Engineer: The binder covers a lysine- and arginine-rich surface of helices and loops on an RNA methyltransferase from a Bacteroidales bacterium.

The target: MLSKNEIKFLRQLQQKKYRRENNMFIVEGTKSIIELLKSNYVIKNIYATSDWYEKHKHLIDYSVTLVSHKECERISSLQTSPEVFALVEMKQSEKIILSDKILIIDDIKDTGNFGTIIRTADWFGIKTVICSEQSVELYNPKTIQATMGSFTRVNVHYTDLKVFLQTLSDDYVIYGTFMEGVALHKVAFAPKTAVIIGNESRGISSEIDKFVQEKICISKKNKESVDSLNAAIATAIVCYELTK

The starting design, a 76-residue minibinder: MKAEIEQTKDSIRLLADGKTILTIYTDLYDTPEESVKDFFETAKESAENNGPDLEDILDNLTQETFDRTLKELKEQ

A model of the two together, with the target as the first chain:
């Protein structure tokens, strides 16, 4: 059984300030934990119910702290309480390692959108995602859950996008997703490609727009429809075309 | 989206369209003030990261609702 202070500590990691102060985050749920165990993240502790542990103990080299279902309920950030959690050390800032195809995220704010974008990048083999500092935090528990384990395979970096784009090699062609531009199915993507995905509401900021070399669009067939697609949906369609 | 603050015997909850999106367990805190403060700080962060309906949730996170929530918690 965990003390009240231990439960409070684990629950407080739902807040960015406590994650940063402790350099730690929480991973919840069986799927994410199995992916975490295959990764190079430093796991500080695993908390699980007895039932979960008996079922999965063959997968774990770590000692496990047994917890009750009530304790899981009190710790969880999810509507449906999982039976397993991991306390994990946040990765320190790393040197940006570029791949031939990269996604650039200009101020995505929604944890679900961002987690889905990471999952999509992983699916299509896009290993590098470069985010503005204003974008939602990778280690937010809801973001982590939305990646379904893909956070372990995609390199996510936070930086000043203006500086990054100013110093990006001339080998890269910089594409931006807009409501008007070259129709996506007609685009011949360069061998080295950076695609910028904009904020859910305002799109690509004017400061970042200046770096876009080719504007691309996903054609809207029904002129009476909404003004834009969901950011994660748009990203999936782009990633499909980019990697076909 | 309809945002509400609800108290139970041992918790403070934030609901959006009838669904609980945040729970703070008050018995984990040394004082009611600490628990309500942590609830409001956490609720603001959650509202900022849960999609486009931020204004309705943020409208419920005022000093007036803070004071009312604290008063109700102390009266238990």
């Amino acid at each position: 059984m965990l003390s009240k202070n231990e439960i409070k500590f684990l629950r407080q990691l739902q807040q960015k300030k406590y994650r940063r102060e402790n350099n730690m985050f929480i991973v919840e749920g069986t799927k994410s934990i199995i992916e975490l165990l295959k990764s190079n993240y430093v796991i500080k502790n695993i908390y699980a119910t007895s039932d979960w542990y008996e079922k999965h103990k063959h997968l774990i080299d770590y000692s496990v702290t047994l917890v009750s279902h009530k304790e899981c309920e009190r710790i969880s950030s999810l509507q449906t309480s999982p039976e397993v959690f991991a306390l994990v050390e946040m990765k320190q800032s790393e040197k940006i390692i570029l791949s031939d195809k990269i996604l650039i995220i200009d101020d995505i704010k929604d944890t679900g959108n961002f987690g889905t974008i990471i999952r999509t990048a992983d699916w299509f083999g896009i290993k590098t995602v470069i985010c503005s500092e204003q974008s939602v935090e990778l280690y937010n528990p809801k973001t982590i859950q939305a990646t379904m384990g893909s956070f372990t395979r995609v390199n996510v970096h936070y930086t000043d996008l203006k500086v990054f784009l100013q110093t990006l090699s001339d080998d890269y062609v910089i594409y931006g997703t807009f409501m008007e531009g070259v129709a996506l199915h007609k685009v011949a993507f360069a061998p080295k490609t950076a695609v910028i995905i904009g904020n859910e509401s305002r799109g690509i900021s004017s400061e970042i727009d200046k770096f876009v070399q080719e504007k691309i669009c996903i054609s809207k067939k029904n002129k009476e429809s909404v003004d834009s697609l969901n950011a994660a949906i748009a990203t999936a369609i782009v990633c499909y075309e980019l990697t076909k | 989206m309809k945002a509400e603050i609800e108290q139970t015997k041992d918790s403070i909850r934030l609901l959006a369209d009838g669904k609980t999106i945040l729970t703070i367990y008050t018995d984990l805190y040394d004082t009611p003030e600490e628990s309500v403060k942590d609830f409001f700080e956490t609720a603001k962060e959650s509202a900022e990261n849960n999609g486009p309906d931020l204004e309705d949730i943020l409208d419920n996170l005022t000093q007036e609702t803070f004071d009312r929530t604290l008063k109700e918690l102390k009266e238990q």

Analyst: Every structure and outcome here is computed by a model, without experimental confirmation. Changes are always in the binder, and the residues they touch are the target's.

Engineer: The first round is E34M/D38P/E45V, in the first helix. E34 pairs with target K8, D38 hydrogen-bonds to Q15, and E45 grips Q15, K16 and R19.

Analyst: Predicted binding is greatly reduced, and the model cannot place the binder reliably. Removing acids from a basic surface and putting proline in a helix could both hurt.

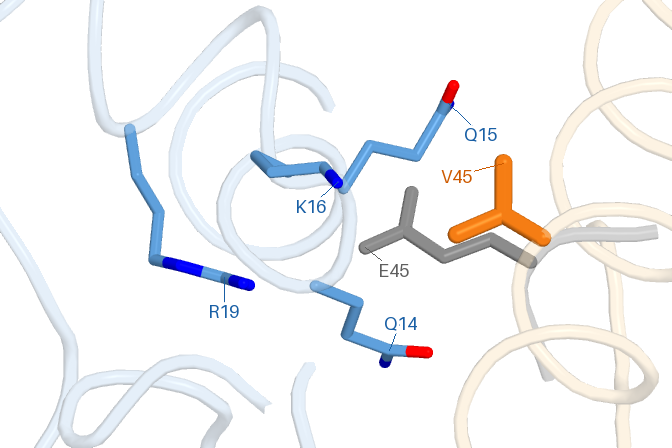
E45V overlaid on the earlier pose near target Q15, K16 and R19, with the old side chain gray, the new orange and the target blue. In every panel, a dashed line is a polar contact in that particular model; only those that persist from model to model count as bonds in the text.

Engineer: What about Y25E/L28Q? Strand residue Y25 rests on target R11 and R74, and loop residue L28 on K4, I7, K8 and R74.

Analyst: It is predicted to bind far more weakly, again with no dependable pose. Polar replacements probably cover I7 and the basic residues' hydrocarbon stems poorly.

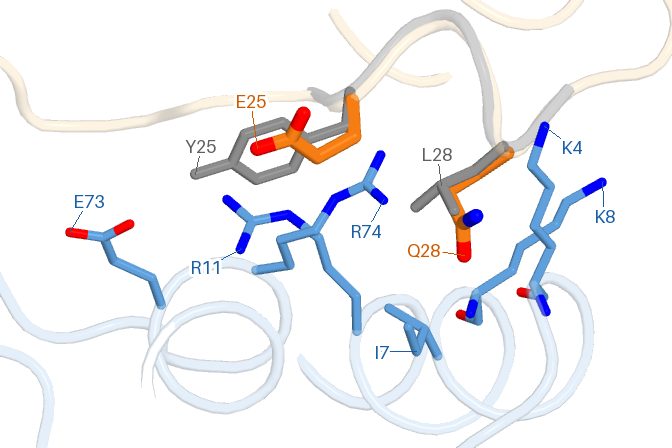
Y25E/L28Q overlaid on the earlier pose near target I7, R11 and R74.

Engineer: And T23K/S46I/N50S? T23's backbone bonds to target R11. In the first helix, S46 grazes K142, and N50 grazes D110, T111 and K142.

Analyst: Predicted binding improves, making this the best design so far. The new residues hardly touch the target, but binder I24 now leans on R11 and Y25 hydrogen-bonds to E73, so the benefit may be indirect.

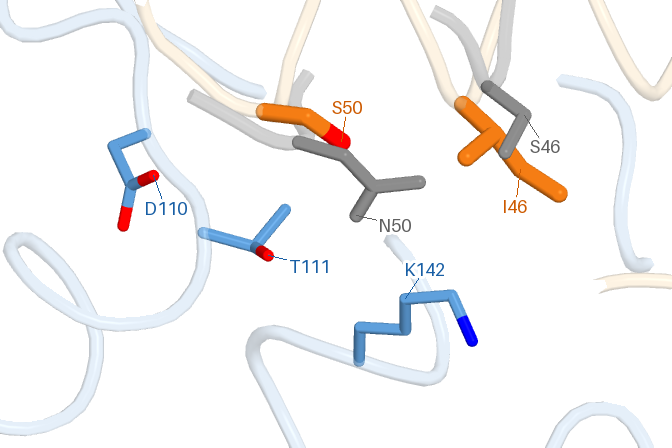
S46I/N50S beside target D110, T111 and K142.

Engineer: Next is T20V/E41D/L54G. T20's backbone bonds to target Q79, E41 now just brushes Q15, and L54, in the second helix, has no lasting contact.

Analyst: This is superior by the score and carries forward. V20 loses its bond and N49 loses one to K109, but K23 pairs with E73, while S50 and G51 bond to K109, backbone to backbone. The binder may sit better, though no single change can be credited.

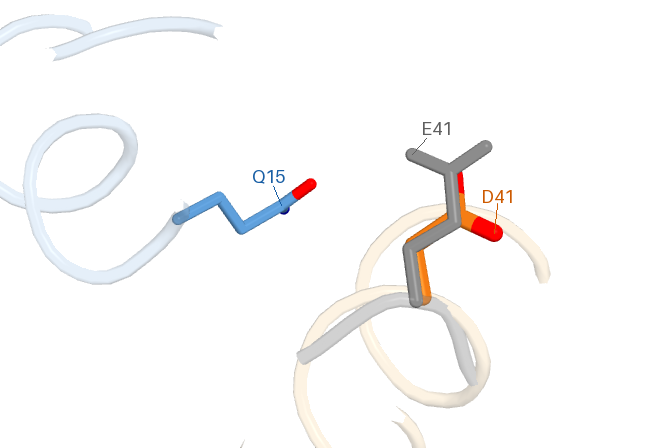
E41D beside target Q15.

Engineer: How about D41E/N49S? D41 skims target Q15. N49 shares a backbone hydrogen bond with T111 and nestles against T111 and V136.

Analyst: Predicted binding is essentially unchanged, so neither stays. S49 loses the packing but keeps the backbone bond, perhaps the more important contact.

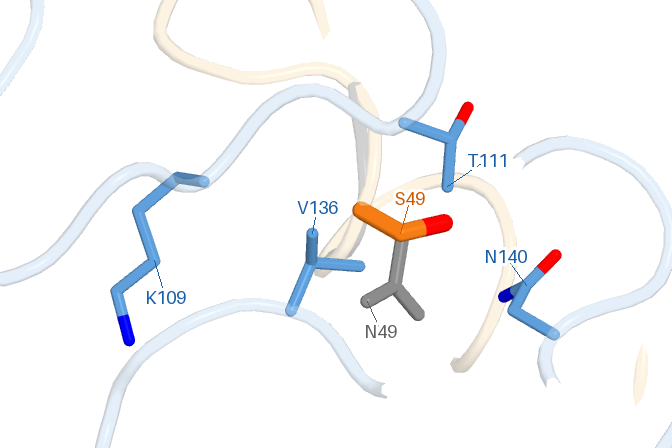
N49S near target T111 and V136.

Engineer: And S11T, at a strand position with no regular target contact?

Analyst: By the score it is level, and is not kept. The added methyl group finds no partner.

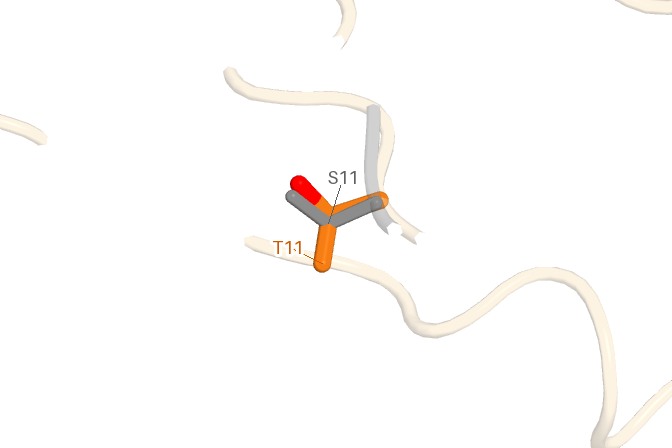
S11T, with no target residue close enough to draw.

Engineer: Then L22I/E34M/N49S. Strand residue L22 brushes target R11 and Q14, E34 pairs with K8, and N49 holds T111 and V136.

Analyst: It is far inferior by the score. I22 and M34 lose contact, while S49 keeps its backbone bond. Since N49S was tolerated earlier, suspicion falls on the lost salt bridge or the branched isoleucine.

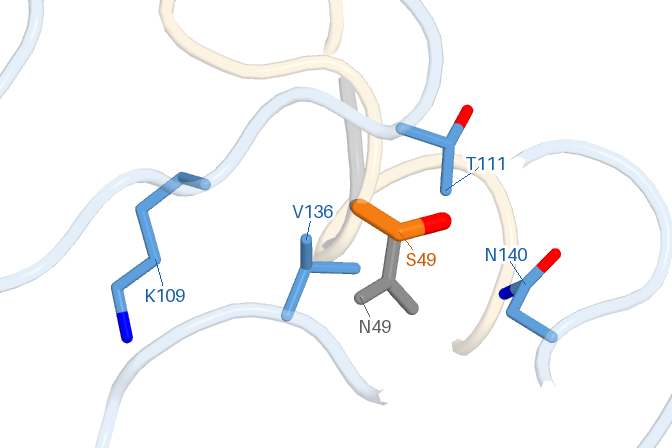
N49S beside target K109, T111 and V136.

Engineer: What of K23S, at the lysine paired with target E73?

Analyst: Predicted binding stays about the same, and lysine remains. Serine makes no lasting contact, so that salt bridge seems dispensable.

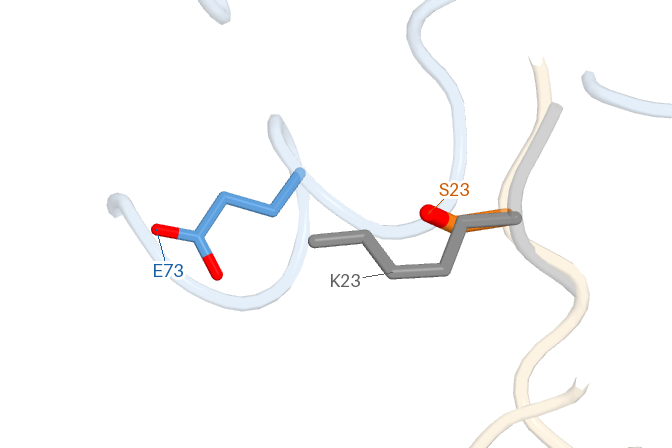
K23S beside target E73.

Engineer: And T42Y? This helix threonine hydrogen-bonds to target Q15.

Analyst: It is predicted to bind about as tightly, and is set aside. Tyrosine bonds to Q14 and lies against Q14 and Q15, but other contacts shift, with Y25 leaving E73 for R11. Gains and losses may cancel.

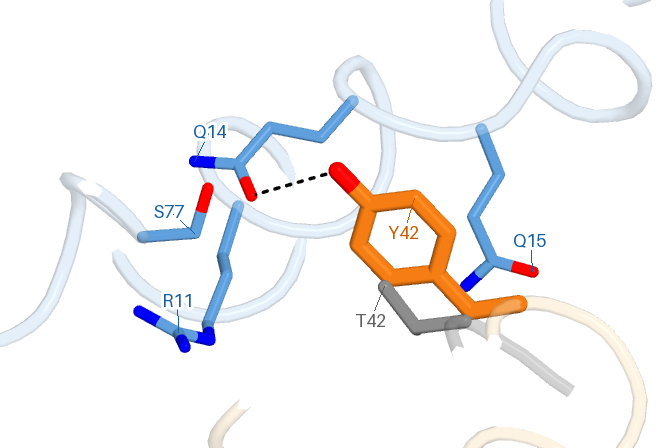
T42Y among target R11, Q14 and Q15.

Engineer: Now K23R, again replacing the partner of target E73.

Analyst: The score hardly moves, so lysine stays. Arginine only skims E73, L78 and Q79, further suggesting that the salt bridge adds little.

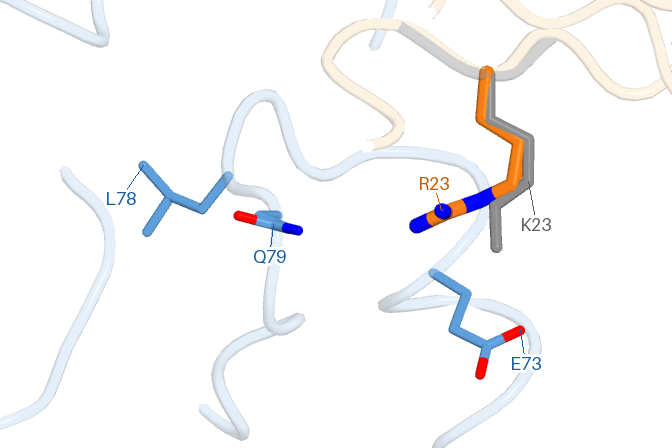
K23R near target E73, L78 and Q79.

Engineer: What about E48R, where the first helix lightly touches target K109?

Analyst: Predicted binding is effectively unchanged, and E48 remains. Arginine is just as marginal, probably too peripheral for the charge reversal to matter.

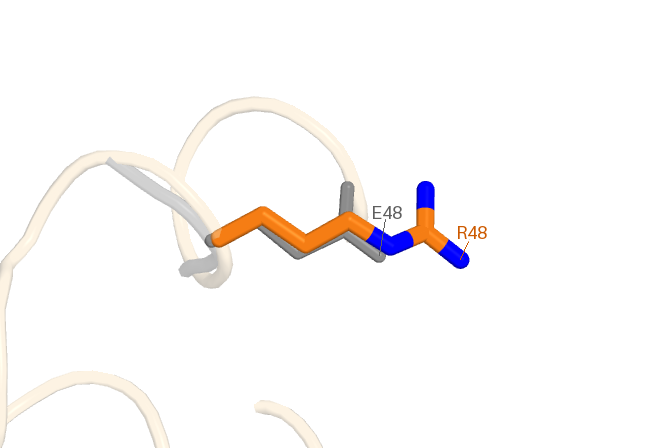
E48R, with no target residue near enough to show.

Engineer: Next, L22G, at the leucine brushing target R11 and Q14.

Analyst: It is predicted to bind more tightly and becomes the best design so far. Glycine makes no steady contact, but the backbones of neighbors I21 and K23 now bond to K142 and R11. Removing bulk may let the strand settle, outweighing helix contacts lost with Q15, K16 and K142.

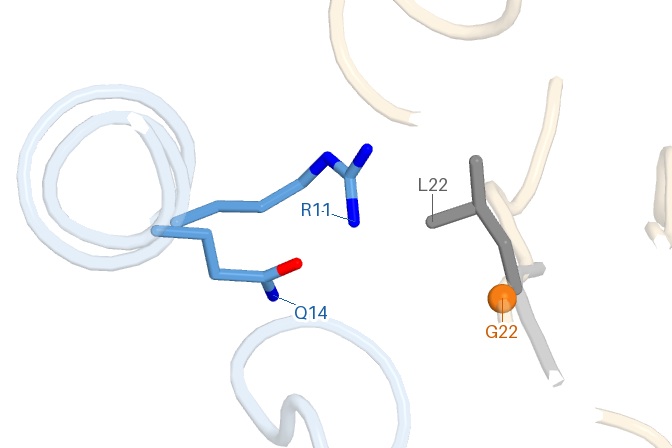
L22G beside target R11 and Q14.

Engineer: And I24V/D38I? I24 leans on target R11, and D38 now forms a salt bridge with it.

Analyst: Predicted binding is improved, and both carry forward. Each new side chain only grazes R11, so the contacts do not explain the gain.

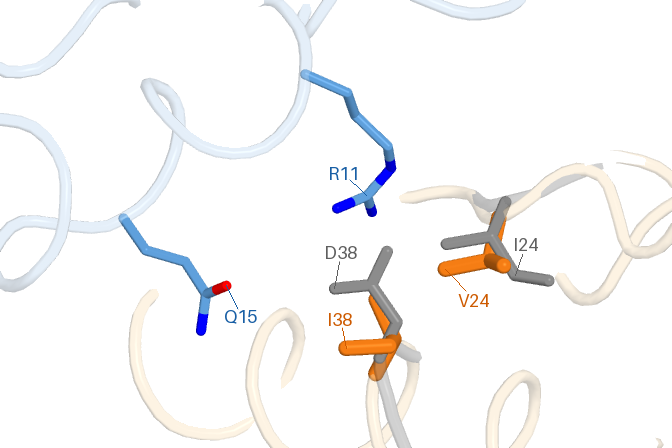
I24V/D38I near target R11 and Q15.

Engineer: How about L28Y? The leucine lies against target I7 and R74, its backbone bonded to K8.

Analyst: It is predicted to bind much more weakly. Tyrosine touches K4, I7 and R74, and salt bridges appear elsewhere, but backbone bonds from position 28 to K8 and D27 to K4 vanish. The ring probably displaces the loop.

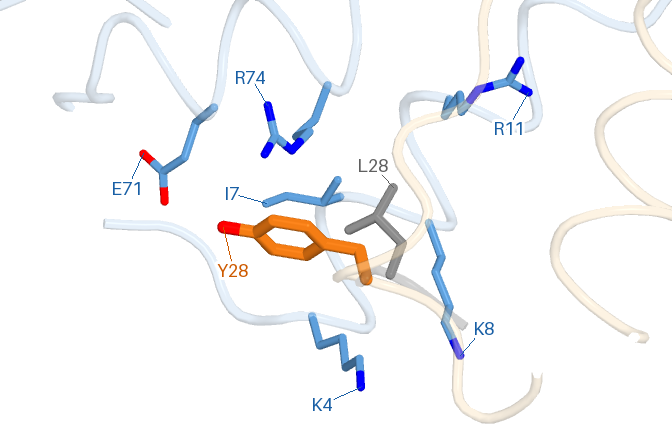
L28Y among target K4, I7, K8 and R74.

Engineer: Then K19N/Y25F/P52K. K19 rests on target Q79, Y25 on E73 and R74, and P52, in the second helix, on E200.

Analyst: By the score, this is greatly inferior. N19 nearly loses Q79 and F25 trades E73 for R11, although K52 bonds to E200's backbone and reaches S201. Lost packing or proline rigidity could be responsible.

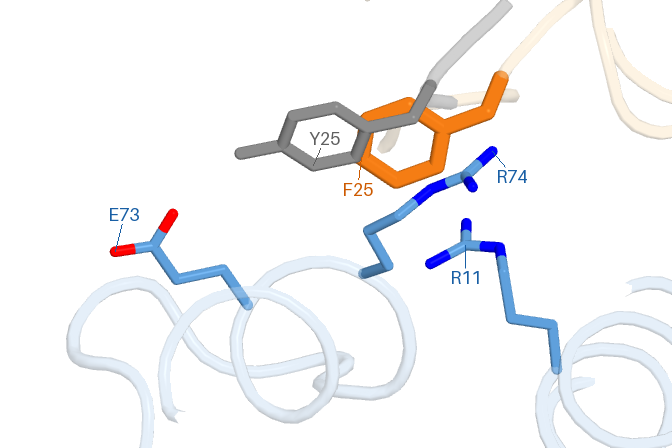
Y25F beside target R11, E73 and R74.

Engineer: And K23T/N49Y/S50R? Their current backbones bond to target R11, T111 and K109 respectively, and N49 also lies against T111 and V136.

Analyst: Predicted binding is sharply reduced. T23 keeps its bond and Y49 still touches V136, but the bonds from 49 and 50 disappear, as do those from I21 and L28. Bulky side chains may push the helix end away.

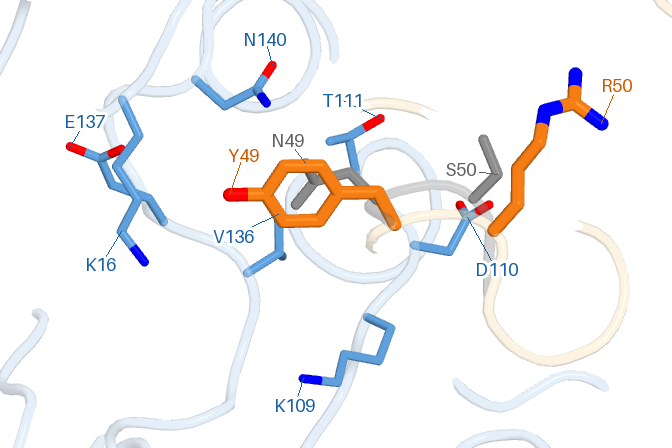
N49Y/S50R near target K109, T111 and V136.

Engineer: What about K23L, where the lysine's backbone bonds to target R11?

Analyst: It is predicted to bind far more weakly. That bond survives, but Y25 leaves E73, L28 loses its bond to K8, and T42 switches from R11 to Q15. Serine and arginine were tolerated in an earlier design, so leucine may suit this polar spot poorly, though the contacts leave the cause unclear.

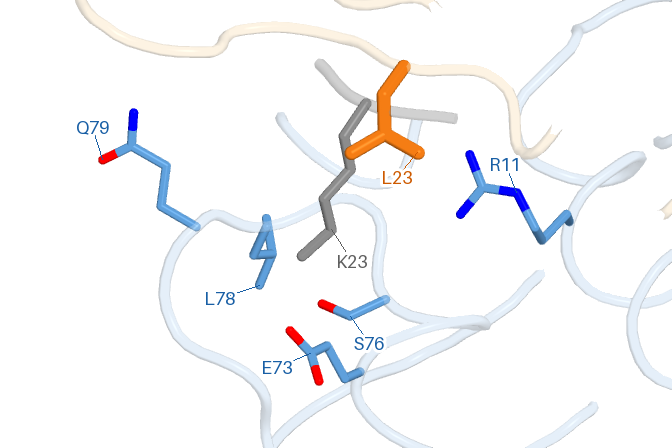
K23L near target R11, E73 and L78.

Engineer: And L28W/E45W? L28 holds target I7, K8 and R74. E45 lies against Q15 and K16, bonds to K16's backbone and pairs with R19.

Analyst: Predicted binding is greatly reduced, with no trustworthy pose. Tryptophan may crowd both sites, and it cannot replace glutamate's charge.

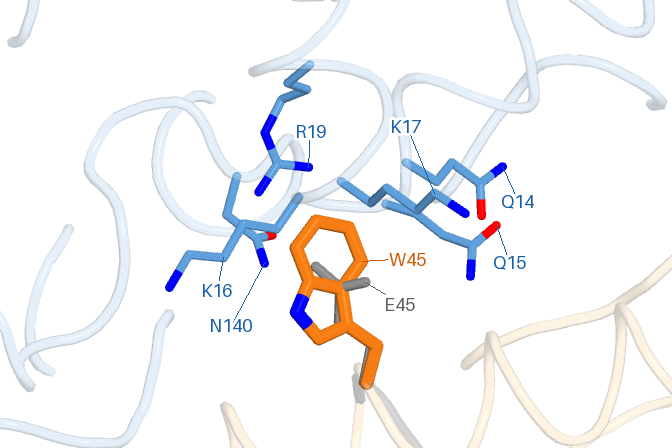
E45W overlaid on the earlier pose near target Q15, K16 and R19.

Engineer: Which design is best overall?

Analyst: The one carrying T20V/L22G/T23K/I24V/D38I/E41D/S46I/N50S/L54G. It is predicted to bind far more tightly than the start, with a confidently modelled interface.

Its sequence: MKAEIEQTKDSIRLLADGKVIGKVYTDLYDTPEESVKIFFDTAKEIAENSGPDGEDILDNLTQETFDRTLKELKEQ

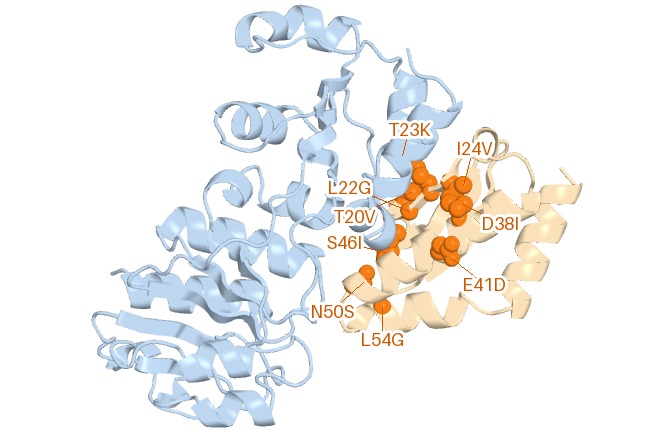
The final complex, with the target pale blue, the binder pale orange and side chains that differ from the start as orange spheres.

Engineer: So what does this target want from a binder?

Analyst: The predictions favor leucine at binder 28 against target I7 and R74, with Y25 and D27 also holding R74. They favor glutamate at 45 facing K16 and R19, though it was only changed alongside other residues. Backbone bonds recur, from binder 21 and 23 to target K142 and R11, and from 49 to 51 to T111 and K109. These appear to suit glycine at 22, a polar side chain at 23 and compact residues at 49 and 50.

Avoid large rings at 28 and leucine at 23, and be wary of stripping acids from the first helix wholesale. Extra salt bridges alone do not ensure better predicted binding.